# Interface edits in a nanobody designed against DnaB

A helical leucine stands out at this site on the replicative DNA helicase loader DnaB from Bacillales. It meets side chains from both CDR1 and CDR3 of the starting nanobody, and its backbone hydrogen-bonds to that of CDR3.

Target sequence, possibly a single domain: MKKDLNEPDFIRFCETASPLEMVSELTNGNIRGLEMLALRTLANRRQLPAVVVNVLLVYFFSTFANKVYDRNDLSRMYDYWATKHVLTFAQAKEMTQNDINVLLQRLK

Starting nanobody: QVQLQESGGGLVQPGGSLRLSCAASGGTSSTLSMSWVRQAPGEGREWVSSIIWSGGYTFYADSVKGRFTIARDNVKNTLYLLMDSLKSDDTAVYYCAKLVLVDSYDGIWHWGQGTQVTVSS

Computed backbone of the complex, before any changes:
């Protein structure tokens, strides 16, 4: 499946997949303990719709899949999108236009 | 309870082929993926290949791409790894691993006991 927010099949996957299913796809099935810990930082948060969480995962793991990263950066990004009231797929897709590394530096 | 048993390992010459099998038993309704992971002597575990259970998409580490093929039999609940053009660097214990969804954000890895593959002249 082409992992592109413009592809209809992938948009549908964002709408239907669990966060763990999405991360499994984004890492090509190579899920480490780090991914499990990162996902756990989101487990008690309820502000963002599931489709928005999945777009957030696409944004984050497009840069960080199979790399070393700070698991708390995922929750920092979640909380930032929550403060910006990112509630739809279209809004979430717009949020992915900026370089994630530049944004994460500002949020720390 | 999920149980995984690998088989098909052995001693093979460079350039040879092997087929590994992983028989799975227990709950299968929440399987996300199955994978092969290997561990060479004195090294950490290295991911080799995965299949996403829904949709059947397959993925490979760069080190095995074009030489190894992962396949599944959903009826028999068995995972295979077809290994061709084997090299000495492929010598390792090969583990079958199964990721089971516990909830939307969490899963559990189940591991087999492993099967030894030795590539030596």
């Amino acid at each position: 499946m082409k992992k592109d927010l413009n592809e209809p099949d992938f948009i549908r996957f964002c709408e239907t997949a669990s966060p763990l299913e999405m991360v499994s796809e984004l890492t090509n099935g190579n899920i480490r303990g780090l991914e499990m810990l990162a996902l756990r930082t989101l487990a008690n948060r309820r502000q963002l719709p599931a489709v928005v969480v999945n777009v957030l995962l696409v944004y984050f793991f497009s840069t960080f899949a199979n790399k070393v990263y700070d698991r708390n950066d995922l929750s920092r990004m979640y909380d930032y999108w929550a403060t910006k009231h990112v509630l739809t797929f279209a809004q979430a897709k717009e949020m992915t236009q900026n370089d994630i590394n530049v944004l994460l530096q500002r949020l720390k | 309870q999920v149980q995984l048993q690998e088989s098909g390992g052995g001693l093979v010459q460079p350039g040879g082929s092997l087929r590994l099998s992983c028989a799975a038993s227990g709950g299968t309704s929440s399987t996300l993926s199955m994978s092969w992971v290997r561990q060479a002597p004195g090294e950490g575990r290295e991911w080799v290949s995965s299949i996403i259970w829904s949709g059947g998409y397959t993925f490979y580490a760069d080190s095995v791409k074009g030489r190894f093929t992962i396949a599944r039999d959903n009826v028999k609940n068995t995972l295979y790894l077809l290994m061709d053009s084997l090299k000495s660097d492929d010598t390792a214990v090969y583990y079958c691993a199964k990721l089971v969804l516990v909830d939307s954000y969490d899963g559990i890895w189940h591991w087999g006991q492993g099967t030894q593959v030795t590539v030596s002249s």

Every structure and every judgment about binding here comes from computation, not experiment. Each round edits the template, meaning the best design so far, and is compared with it. Edited positions belong to the binder, and numbering runs sequentially along each chain, without an antibody scheme.

## Round 1

F to R at position 59, in CDR2, comes out behind in the prediction. The phenylalanine rests against target N28, whereas the arginine variant cannot be placed reliably. Losing the ring's packing may be responsible.

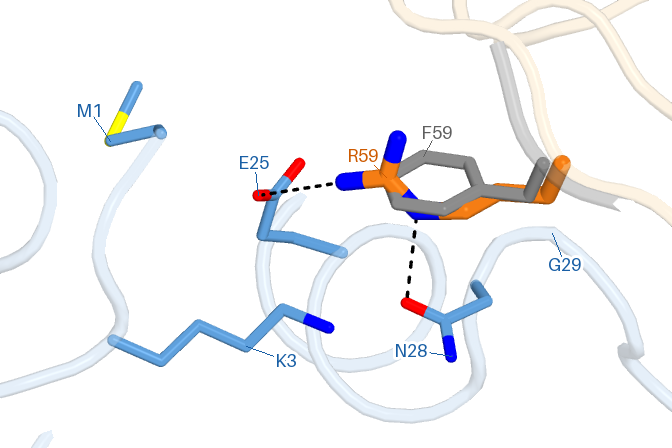
F to R at position 59, with the old side chain gray, the new one orange, and target M1, K3, E25, N28 and G29 blue. These views use one predicted model apiece and draw its polar contacts as dashes; the description keeps to bonds found in a majority of the models.

## Round 2

Y to E at position 105 and D to S at position 106 are together disfavored by the calculation. In the template's CDR3, Y105 covers target P19, L39, L42 and A43, while D106 forms a salt bridge with target R40. The variant has no dependable pose, and neither edit can be blamed alone.

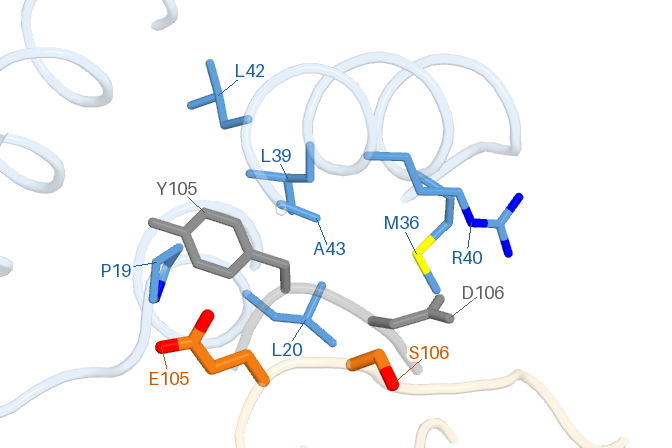
Y to E at position 105 and D to S at position 106, laid onto the template's pose, with target P19, L39, R40, L42 and A43.

## Round 3

With L to I at position 32 and S to R at position 54, the design is far more likely to bind, by the model. In CDR1, I32 touches target L20 and E21 as the leucine does. In CDR2, S54 has no steady partner, but R54 lies against target F13, hydrogen-bonds to T16 and forms a salt bridge with E21. Elsewhere, binder L99 gains target L20, binder Y105 gains target V53, and binder W109 stops packing against target I31.

Arginine's reach and charge plausibly explain the gain, though the edits are not tested separately. Both enter the template.

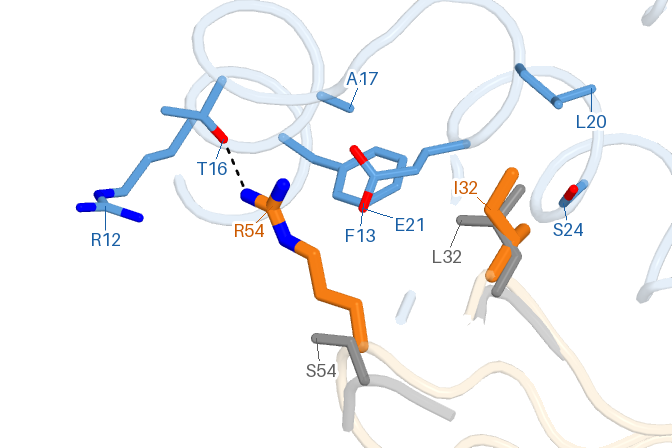
L to I at position 32 and S to R at position 54, with target F13, T16, L20 and E21.

## Round 4

The calculation disfavors Y to F at position 105. Both rings contact target P19, L39, L42, A43 and V53, so the contacts do not explain why removing the hydroxyl matters.

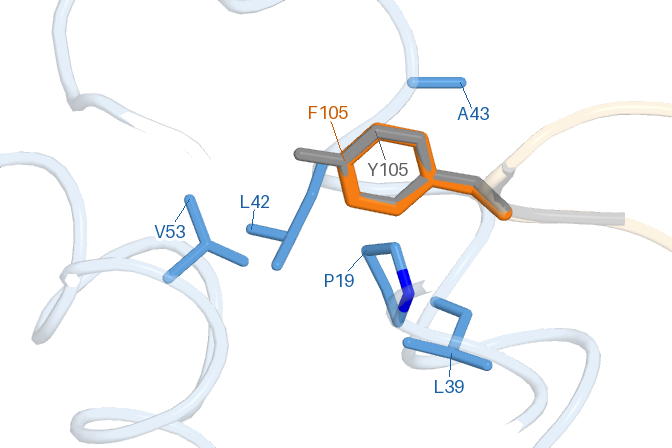
Y to F at position 105, with target P19, L39, L42, A43 and V53.

## Round 5

Y to D at position 105 comes out far behind in the prediction. Of the tyrosine's partners, aspartate keeps only target P19, and binder S104 loses its backbone hydrogen bond to target L20. A short, charged side chain seems poorly suited to this nonpolar patch, since it covers little surface and is costly to take out of water.

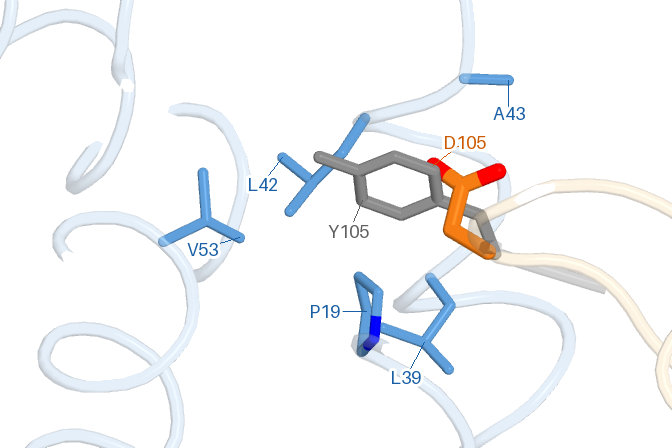
Y to D at position 105, with target P19, L39, L42, A43 and V53.

## Round 6

I to K at position 52, in CDR2, makes the design much less likely to bind, by the model. Isoleucine's packing against target S24 gives way to a salt bridge with target E25. Meanwhile, binder Y57 loses target M1 and binder L99 loses target L20. The new charge pair apparently cannot repay the disturbance around it.

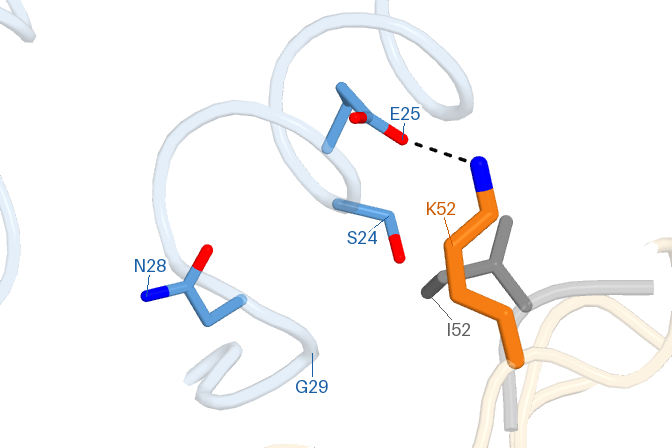
I to K at position 52, with target S24, E25, N28 and G29.

## Round 7

Y to T at position 105 is disfavored by the calculation. Threonine holds target P19 and L39 but gives up L42, A43 and V53, and the salt bridge from binder D106 to target R40 disappears. Its methyl group probably preserves some nonpolar contact, without the span of a ring.

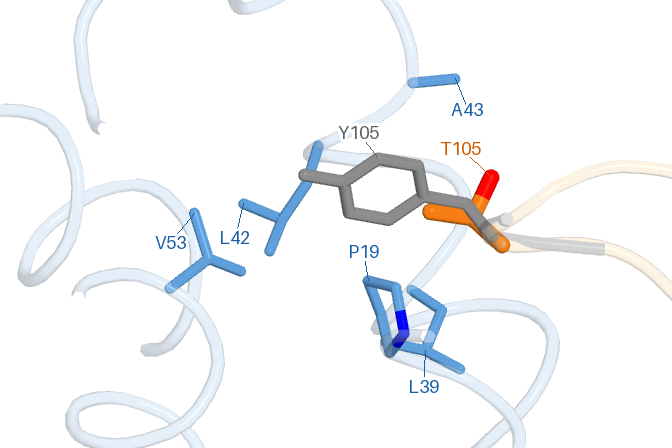
Y to T at position 105, with target P19, L39, L42, A43 and V53.

## Round 8

S to L at position 50, in CDR2, falls far behind in the prediction. Serine touches target G29 and hydrogen-bonds to its backbone, while leucine only touches it. Binder W47 also loses target N30, and binder Y105 loses target V53. This target loop appears to need a small polar partner.

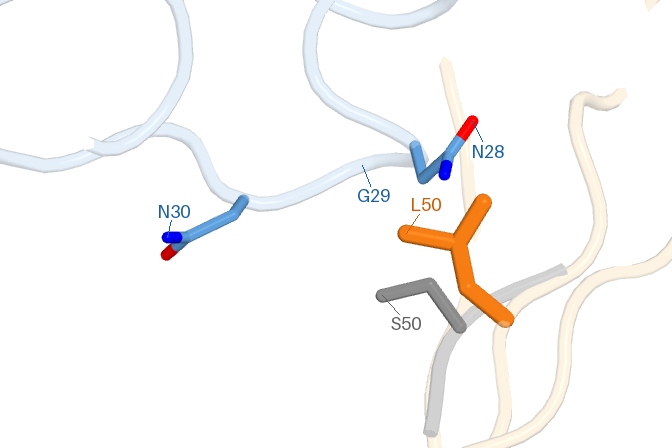
S to L at position 50, with target N28, G29 and N30.

## Round 9

F to V at position 59 is strongly disfavored by the calculation. Valine still meets target N28, but binder S50 loses both its hydrogen bond and its packing with target G29, and binder W47 loses target N30. The aromatic ring may help seat these neighbors against the target loop.

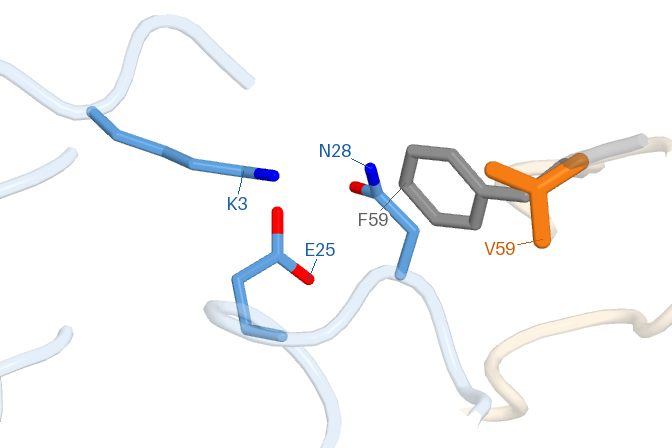
F to V at position 59, with target K3, E25 and N28.

## Round 10

Y to R at position 57, in CDR2, comes out ahead in the prediction. Tyrosine simply leans on target M1. Arginine keeps that contact, hydrogen-bonds to the M1 backbone and forms a salt bridge with target E25. Its broad guanidinium group seems able to serve both partners, and R57 joins the template.

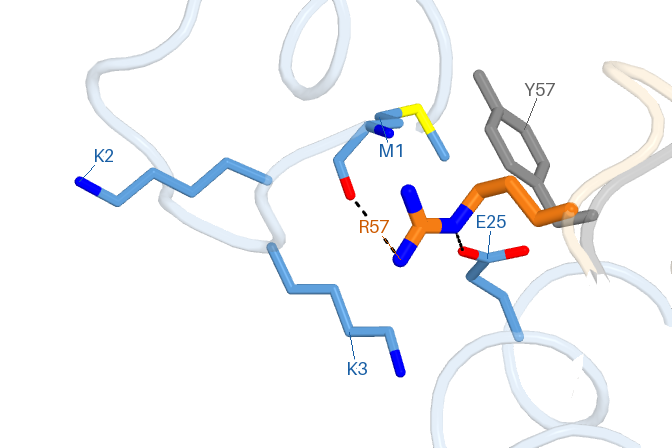
Y to R at position 57, with target M1, K2, K3 and E25.

## Round 11

After R to K at position 57, the design is less likely to bind, by the model. Lysine only grazes target M1 and E25, without arginine's hydrogen bond or salt bridge. Because both residues are positive, reach and hydrogen-bond geometry probably make the difference.

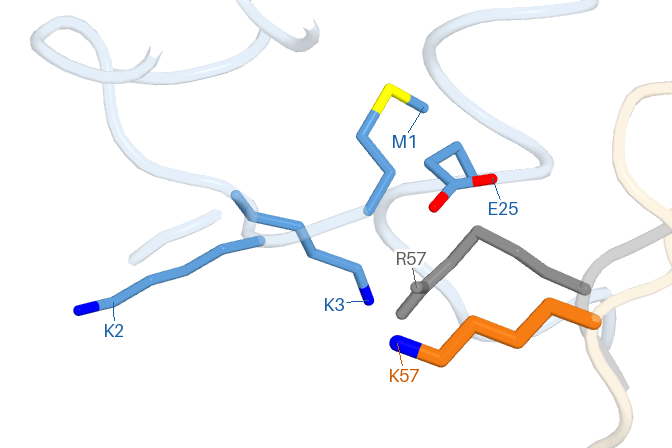
R to K at position 57, with target M1, K2, K3 and E25.

## Round 12

I to L at position 52, combined with G to V at position 107, lands far behind in the prediction. In the template, I52 sits against target S24, and G107 in CDR3 just brushes target L20 and M36. Valine might crowd that spot or strain the loop, but the variant's placement is too uncertain to show which edit is responsible.

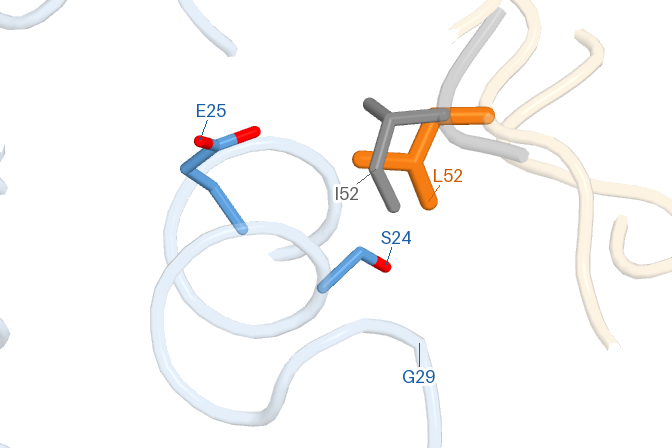
I to L at position 52, with target S24, E25 and G29.

## Round 13

The pairing of I to K at position 52 with F to H at position 59 is disfavored by the calculation. K52 keeps the contact with target S24, adding a hydrogen bond to its backbone and a salt bridge to target E25. H59 retains target N28, and binder I32 picks up target L20. However, binder R54 loses its hold on target F13, T16 and E21, which may outweigh those gains.

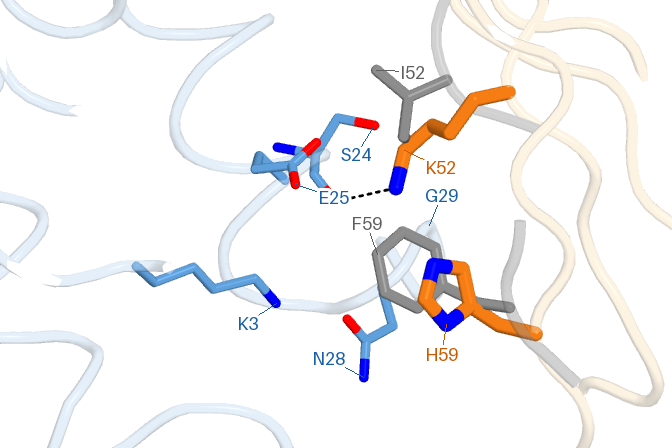
I to K at position 52 and F to H at position 59, with target S24, E25 and N28.

## Round 14

S to E at position 50 and F to R at position 59 leave the design far less likely to bind, by the model. The original residues engage target G29 and N28, respectively, and no reliable pose emerges for the variant. Long, charged side chains may fit poorly against this loop, although their separate effects are unresolved.

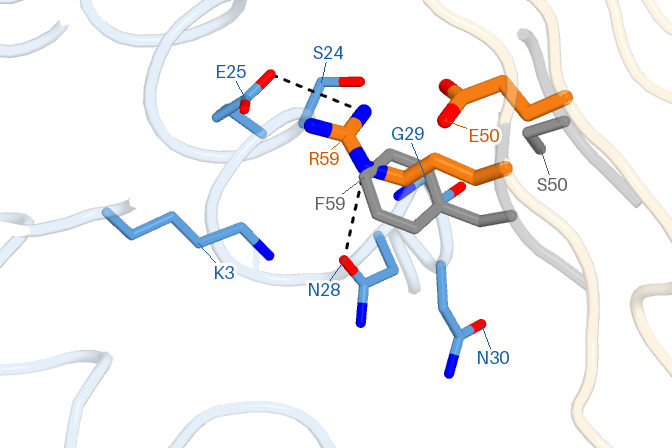
S to E at position 50 and F to R at position 59, with target E25, N28, G29 and N30.

## Round 15

F to Y at position 59 is favored by the calculation. The ring stays on target N28, and the side chain now also touches and hydrogen-bonds to target K3 and E25. A hydroxyl can both donate and accept hydrogen bonds, which likely suits these oppositely charged partners. The template takes on Y59.

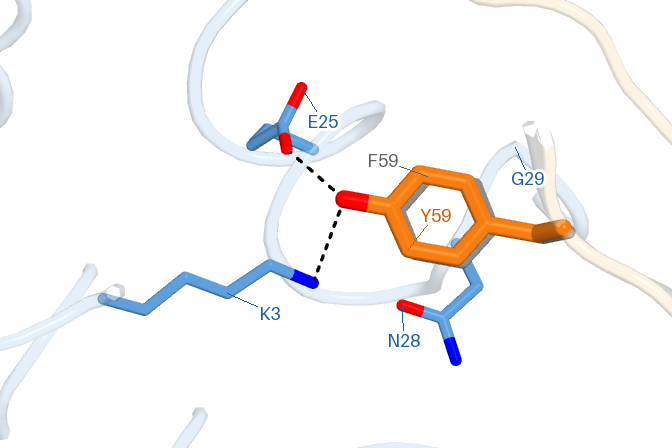
F to Y at position 59, with target K3, E25, N28 and G29.

## Round 16

Y to S at position 105 comes out behind in the prediction. Serine reaches target P19 but not L39, L42 or A43. Binder S104 loses its backbone bond to target L20, and binder W47 loses target N28. Again, a small side chain seems to leave too much of the patch uncovered.

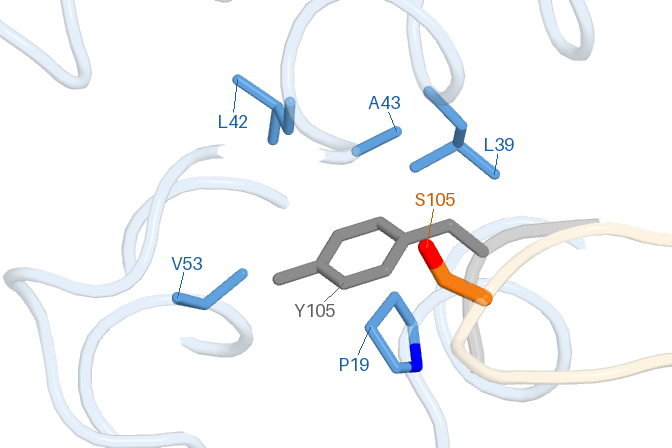
Y to S at position 105, with target P19, L39, L42, A43 and V53.

## Round 17

Together, I to L at position 32 and Y to V at position 59 are heavily disfavored by the calculation. L32 touches target L20 as well as E21, while V59 keeps target N28 but loses K3 and E25. Binder I52 now touches target N28, and binder R57 hydrogen-bonds to it while approaching the like charge of target K3. Binder W47 loses target N28, and binder S50 parts from target G29. That last loss echoes round 9 and suggests that valine contributes.

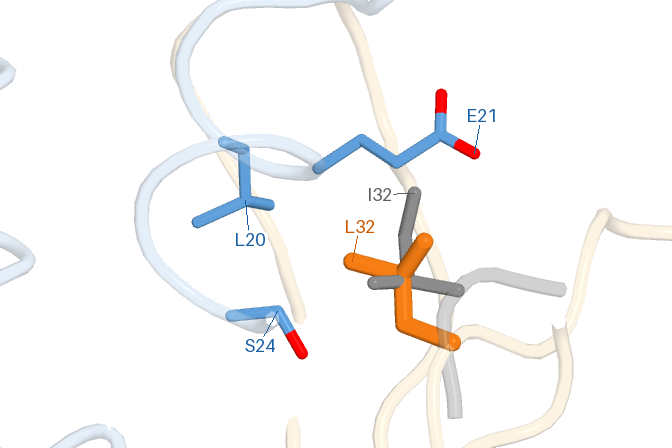
I to L at position 32, with target L20, E21 and S24.

## Round 18

I to L at position 52 comes out about level in the prediction, so the template keeps isoleucine. Leucine retains target S24 and adds E25, while binder R57 loses its packing there and binder Y59 loses both packing and hydrogen bonding to it. These changes may cancel. The result casts suspicion on V107 in round 12, although the template differs.

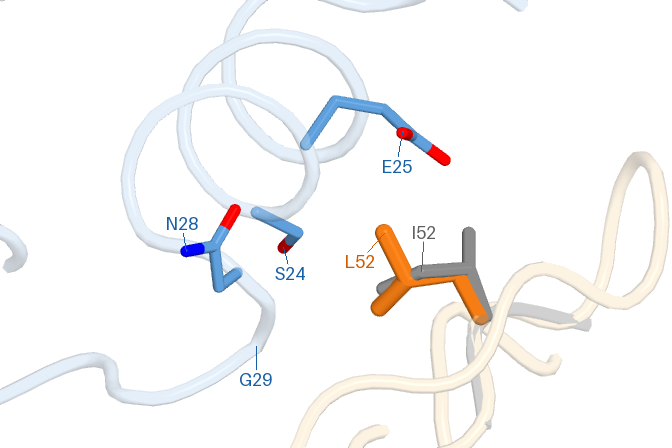
I to L at position 52, with target S24, E25, N28 and G29.

## What the predictions favor

The best design is that of round 15, which carries I32, R54, R57 and Y59 and is far more likely to bind than the start, by the model. Its interface is predicted with confidence.

Final nanobody: QVQLQESGGGLVQPGGSLRLSCAASGGTSSTISMSWVRQAPGEGREWVSSIIWRGGRTYYADSVKGRFTIARDNVKNTLYLLMDSLKSDDTAVYYCAKLVLVDSYDGIWHWGQGTQVTVSS

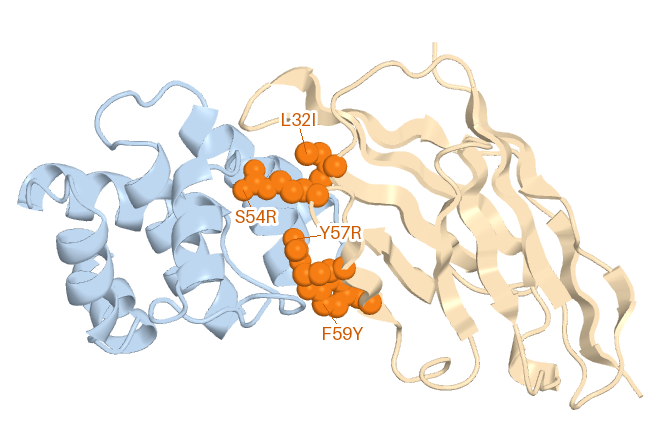
The final complex, with the target pale blue, the binder pale orange, and side chains that differ from the start as orange spheres.

On the polar side of the site, the predictions favor CDR2 side chains that combine packing with hydrogen bonds. These are arginine at position 54 for target F13, T16 and E21, arginine at 57 for target M1 and E25, and tyrosine at 59 for target K3, E25 and N28. The gain with R54 is seen only alongside I32. Position 50 does best with a small hydrogen-bonding serine against target G29, and position 52 with isoleucine or leucine against target S24.

On the nonpolar side, they favor tyrosine at position 105 across target P19, L39, L42 and A43, even over phenylalanine. Binder L99, L101 and the S104 backbone engage target L20, and framework W47 meets target N28 and N30, though no edit tests these positions.

The predictions argue against small or acidic residues at 105, bulk at 50, lysine at 52 or 57, valine or arginine at 59 and, less certainly, valine at 107. Even a new salt bridge can be disfavored when it comes at the expense of contacts elsewhere.